Biochemist: The target is a glutathione peroxidase from Bacillales, possibly a single domain of it. Its sequence is MKHTFYDLSAQDADGDHFQMNELEGKVVLIVNTASECGFNSQLNELEKLYKKYNDIGLEILAFPSNNFMNQEPCSATEARDAYSSQHGVSYKVMEKTDVKGEHIHPLFKYLTEGKSGLITNSIKWNFTKFLVTREGKVVKRYPPQKSPLDIEEDVKKYLAG

The starting minibinder is EEEEEEEEELYKYLEELSEKLEKLVEKLIEKSGINLKFEAAVEFFYDEDEGQYKFVVFVQFSDGVQSHMEIPYTEELVKLLQ

Which site does it cover?

Structural biologist: Mostly loops. The binder's first helix lies against the target's Ile119 and Asn121, while its strands cover the target's Phe39, Met69, Lys124, Trp125 and the stretch from Lys140 to Gln145. All structures and shifts in binding here are computed, and none is confirmed by measurement.

Biochemist: The first trial changes the binder's Glu43Arg, in strand 1. What happens?

Structural biologist: The predicted effect is negative. Glu43 forms a salt bridge with the target's Arg141. Arginine gives that up, lying against the target's Lys124 and Trp125 and hydrogen bonding to the Lys124 backbone. The pose shifts, and the binder's Glu15 loses its polar contacts. A positive charge probably suits this basic patch poorly.

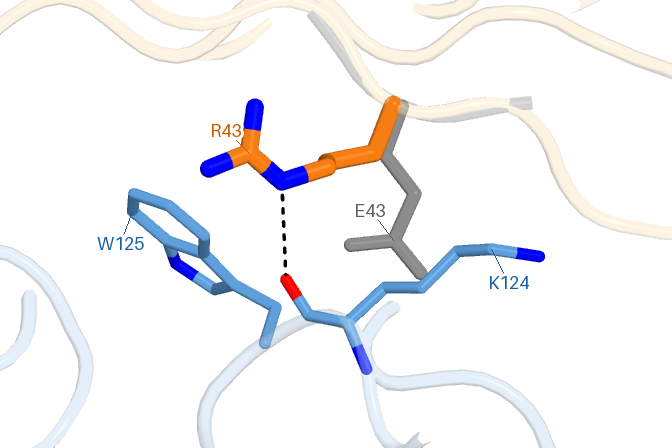
Glu43Arg near the target's Lys124 and Trp125, with the old binder overlaid on the new pose, the old side chain gray, the new one orange and target residues blue. In every panel, a dashed line is a polar contact in that particular model; only those that persist from model to model count as bonds in the text.

Biochemist: What about Phe44His, next door?

Structural biologist: It is predicted to be beneficial, and this design becomes the parent, the basis for further changes. Phe44 rests on the target's Asn121, whereas histidine makes no steady contact. The gain may be indirect: the binder's Tyr11 now hydrogen bonds to the Asn121 backbone, and the backbone of its Val42 to the target's Lys124.

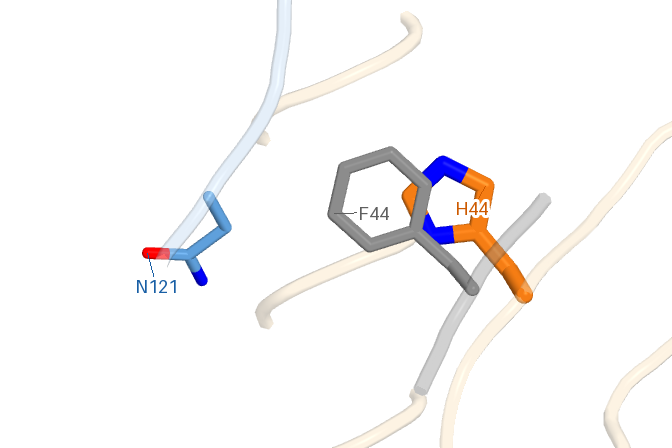
Phe44His with the target's Asn121.

Biochemist: And Phe58Tyr, in strand 2?

Structural biologist: Predicted binding is reduced. Both rings sit against the target's Phe39, Trp125 and Pro144, and tyrosine trades packing against Gln145 for a hydrogen bond to it. Perhaps that bond cannot repay the cost of bringing a hydroxyl into largely nonpolar surroundings.

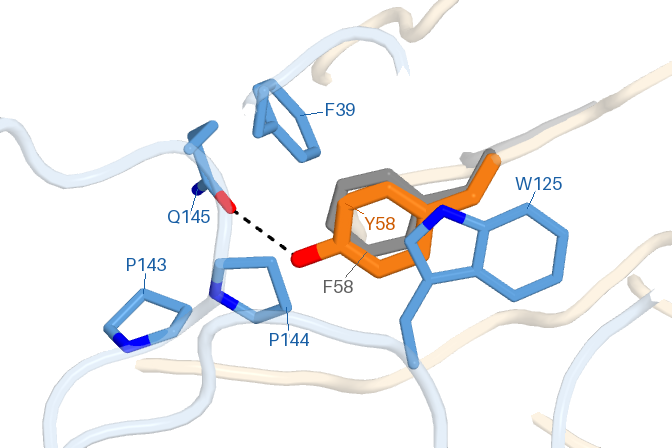
Phe58Tyr among the target's Phe39, Trp125, Pro143, Pro144 and Gln145.

Biochemist: How do Glu8Arg, Glu39Ile and Glu43Leu fare together?

Structural biologist: The design is less likely to bind, by the model. Arg8, in the first helix, still touches the target's Ile119. In strand 1, Ile39 loses the glutamate's contacts with the target's Met69 and Trp125, and Leu43 exchanges the Arg141 salt bridge for packing on Lys124 and Pro144. Either loss could matter.

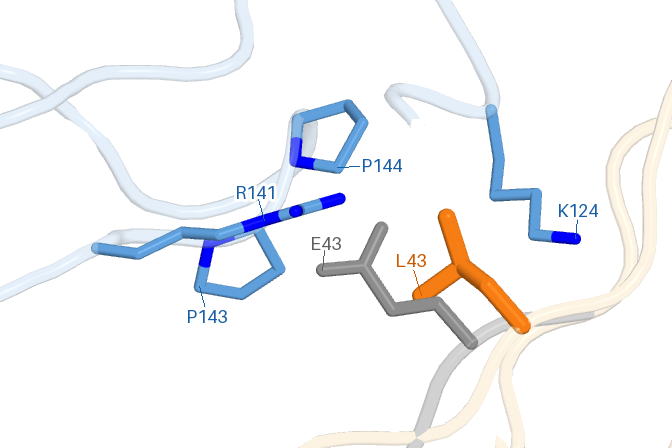
Glu43Leu with the target's Lys124, Arg141, Pro143 and Pro144.

Biochemist: What of Glu15Ala, Glu48Asp and Val56Leu?

Structural biologist: They are predicted to be strongly damaging. In the first helix, Ala15 gives up a hydrogen bond to the target's Asn121 and a salt bridge with its Lys124. The shorter Asp48, in a loop, scarcely reaches the target's Lys140, the glutamate's salt-bridge partner. Leu56, in strand 2, adds contact with the target's Pro144. I suspect the lost charge pairs, though no change is isolated.

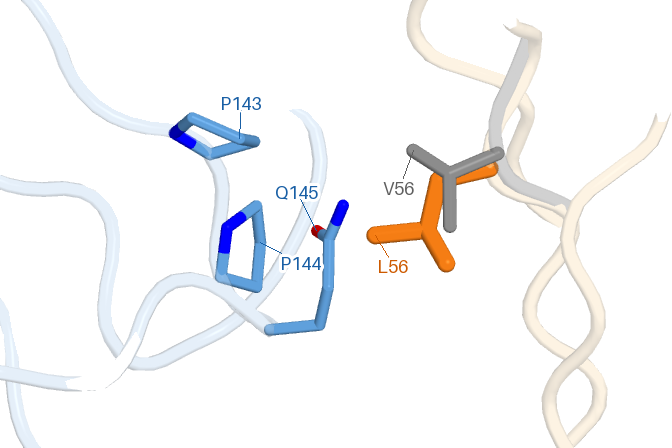
Val56Leu beside the target's Pro143, Pro144 and Gln145.

Biochemist: And Val56His, Phe58Leu and Gln66Arg?

Structural biologist: Predicted binding is greatly reduced. The model cannot place this binder reliably, so the new contacts are unknown. In the parent, Val56 and Phe58 pack against the target around Gln145, and Gln66, in strand 3, hydrogen bonds to the target's Gly38 backbone. Disturbing any of these might be responsible.

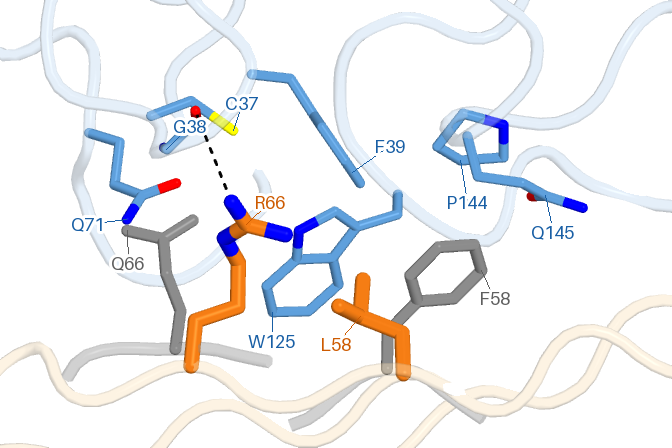
Phe58Leu and Gln66Arg with the target's Cys37, Gly38, Phe39, Gln71, Trp125, Pro144 and Gln145.

Biochemist: The next trial combines Glu7Arg, Val42Ile and Glu70Tyr.

Structural biologist: The predicted effect is strongly negative. Position 7 goes from grazing the target's Ile119 to no steady contact, and Ile42 keeps the backbone bond to its Lys124. In strand 3, Tyr70 replaces a hydrogen bond to the target's Gln145 with packing, and the binder's His68 loses touch with that glutamine. This may contribute, but the contacts hardly explain so large a drop.

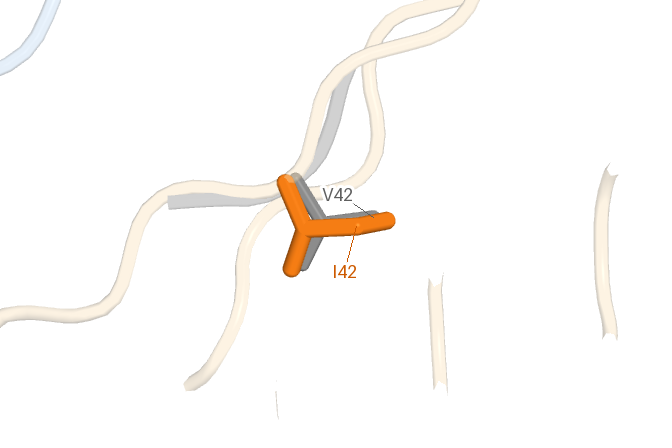
Val42Ile, with no target residue close enough to draw.

Biochemist: What does Glu39Met do?

Structural biologist: It is predicted to be neutral, so the parent stays. Methionine loses the glutamate's hydrogen bond to the target's Met69 backbone, keeps the packing on Met69 and Trp125, and adds the target's Phe68. The extra nonpolar contact may offset the lost bond.

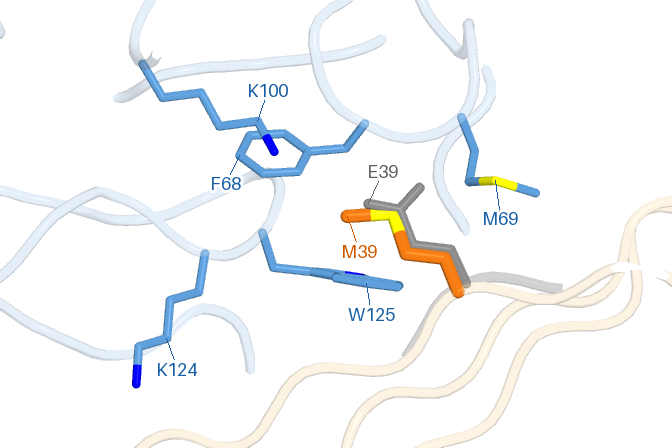
Glu39Met with the target's Phe68, Met69, Lys100, Lys124 and Trp125.

Biochemist: And Tyr11Asn, in the first helix?

Structural biologist: Predicted binding is improved, making this the new parent. Tyrosine spreads over the target's Ile119, Thr120 and Asn121. Asparagine keeps the Ile119 contact and hydrogen bonds to Asn121, where tyrosine bonds to the backbone. The binder's His44 also gains a hydrogen bond to Asn121. A compact polar group seems to fit this loop better than a large ring.

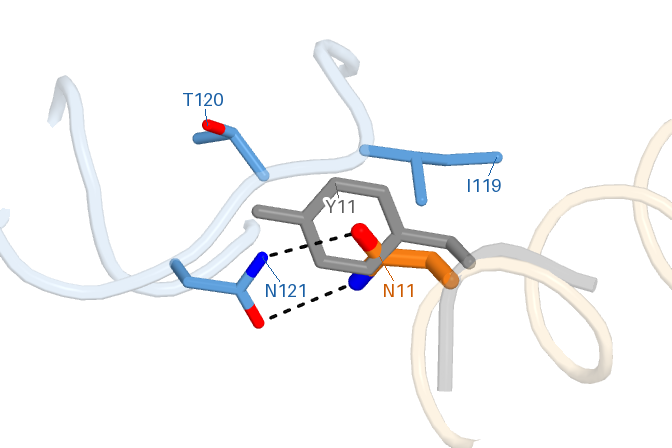
Tyr11Asn with the target's Ile119, Thr120 and Asn121.

Biochemist: What about Glu39Pro, Glu43Phe and Glu48Val?

Structural biologist: The combination is predicted to be highly deleterious. Pro39 still touches the target's Met69, although proline generally suits strands poorly. Phe43 lies against the target's Lys124, Trp125 and Pro144, while Val48 has no steady partner. The salt bridges to the target's Arg141 and Lys140 disappear, the pose moves, and the binder's Glu8 and Asn11 leave Ile119. Nonpolar packing may be a poor substitute for those charge pairs.

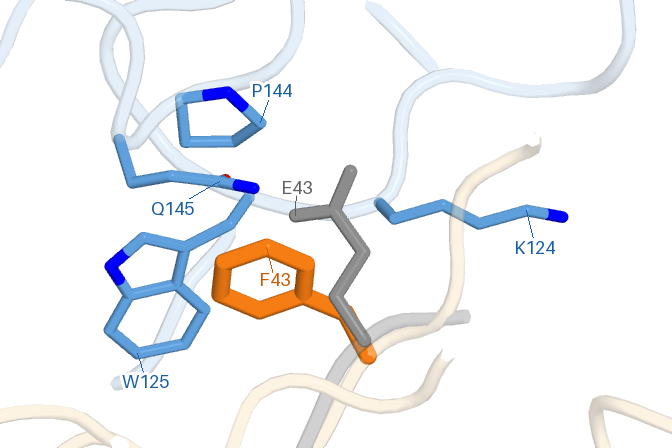
Glu43Phe with the target's Lys124, Trp125, Pro144 and Gln145, the old binder overlaid on the new pose.

Biochemist: And Val42Lys, in strand 1?

Structural biologist: By the model, this design is less likely to bind. The backbone hydrogen bond to the target's Lys124 goes, and the new lysine puts a positive charge near that residue. Repulsion is a plausible cause.

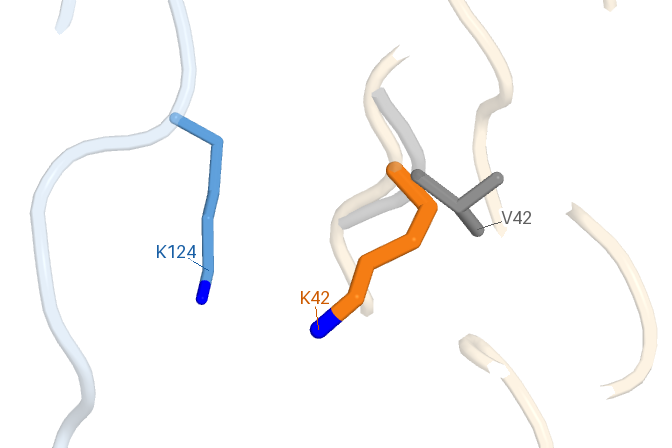
Val42Lys with the target's Lys124.

Biochemist: How do Glu3Ser, Ala41Gly and Glu43Asp compare with the parent?

Structural biologist: They are predicted to be tolerated, with no gain, and are not kept. Position 3, in the first helix, has no steady target contact either way. Gly41, in strand 1, only brushes the target's Trp125, where alanine packs. Asp43 retains the Arg141 salt bridge, which may be why little changes.

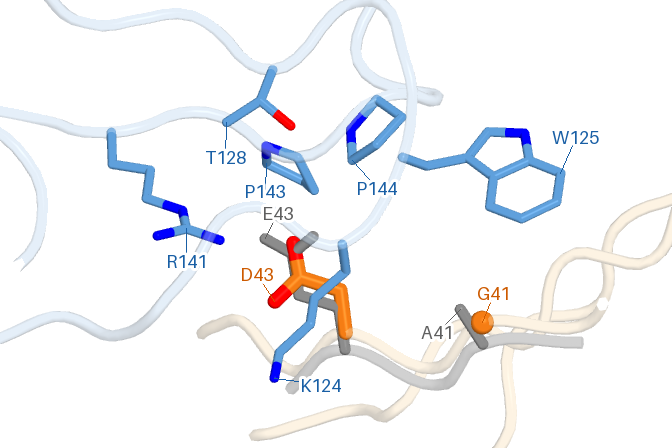
Glu43Asp and Ala41Gly with the target's Lys124, Trp125, Thr128, Arg141, Pro143 and Pro144.

Biochemist: What about Glu4Tyr, Glu8Lys and Glu39Met?

Structural biologist: The set is predicted to be advantageous, and all three pass into the new parent. In the first helix, Tyr4 packs against the target's Ile119, which glutamate only skims, and Lys8 maintains its contact there. Met39 extends from the target's Met69 to Phe68 and Trp125. Fuller coverage of these nonpolar groups may help. Glu39Met alone is neutral in an earlier parent, which hints at the helix changes without settling the credit.

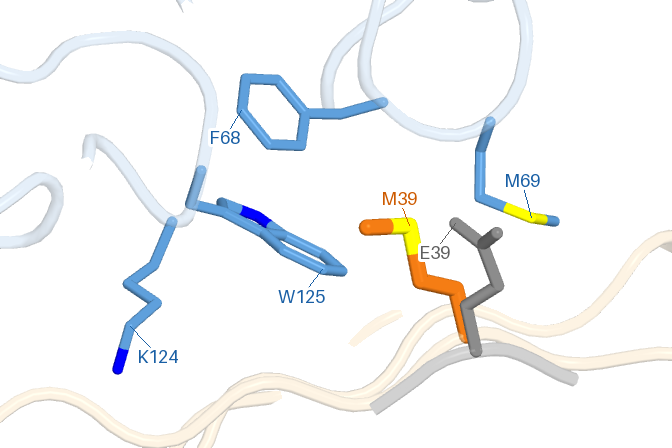
Glu39Met with the target's Phe68, Met69, Lys124 and Trp125.

Biochemist: And Glu43Asp by itself?

Structural biologist: Predicted binding is essentially unchanged, so Glu43 stays. Aspartate touches the target's Lys124 instead of Pro143 and keeps the Arg141 salt bridge, suggesting that charge matters more than length here. The binder's Val42 loses its backbone bond to Lys124 at no evident cost, so that bond looks dispensable.

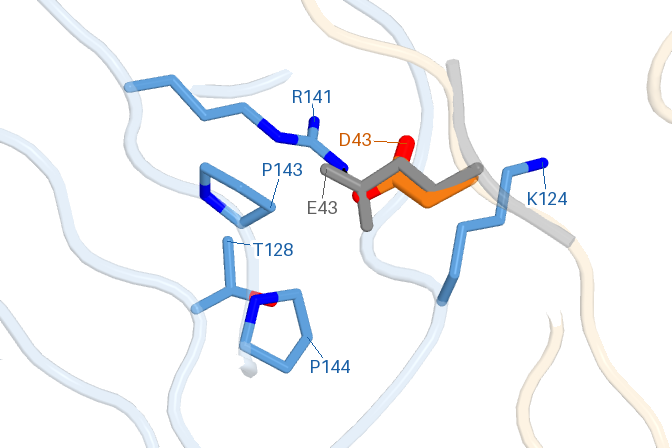
Glu43Asp with the target's Lys124, Thr128, Arg141, Pro143 and Pro144.

Biochemist: What does Phe45Ala do, in strand 1?

Structural biologist: It is predicted to be severely deleterious. The phenylalanine ring rests on the target's Pro143, and alanine makes no steady contact. The binder's Glu43 also leaves Pro143, and its Gln60 leaves the target's Met69. Aromatic rings pack well against proline, and this one probably helps seat the sheet.

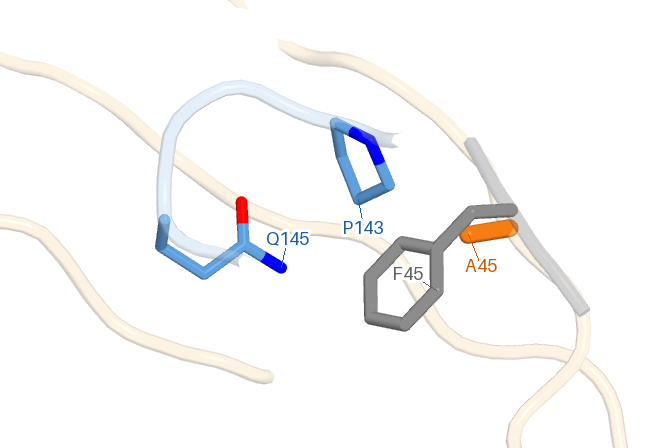
Phe45Ala with the target's Pro143 and Gln145.

Biochemist: Which design is best overall?

Structural biologist: The one carrying Glu4Tyr, Glu8Lys, Tyr11Asn, Glu39Met and Phe44His. Its predicted binding is greatly improved over the start, and the model is confident in its interface. Its sequence is EEEYEEEKELNKYLEELSEKLEKLVEKLIEKSGINLKFMAAVEHFYDEDEGQYKFVVFVQFSDGVQSHMEIPYTEELVKLLQ

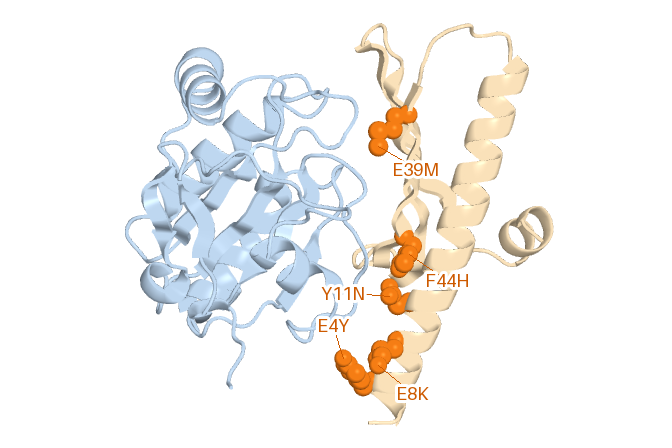
The final complex, with the target pale blue, the binder pale orange and side chains that differ from the start as orange spheres.

Biochemist: So what does this target want from a binder?

Structural biologist: The predictions favor phenylalanine at binder position 45, over the target's Pro143, and at 58, against its Phe39, Trp125 and Pro144. They favor an acid of either length at 43, facing the target's Arg141. Around the target's Asn121, they prefer asparagine at 11 and histidine at 44 to the larger rings. Binder position 39 accepts glutamate or methionine.

Evidence from combined changes is less certain. It supports covering the target's Ile119 with the binder's Tyr4 and Lys8, and keeping the binder's Glu15, Glu48 and Glu70 paired with the target's Lys124, Lys140 and Gln145, respectively.

The predictions argue against positive charge at binder positions 42 and 43, a hydroxyl on the ring at 58, and trimming away the ring at 45. Trading salt bridges for nonpolar bulk also looks unfavorable.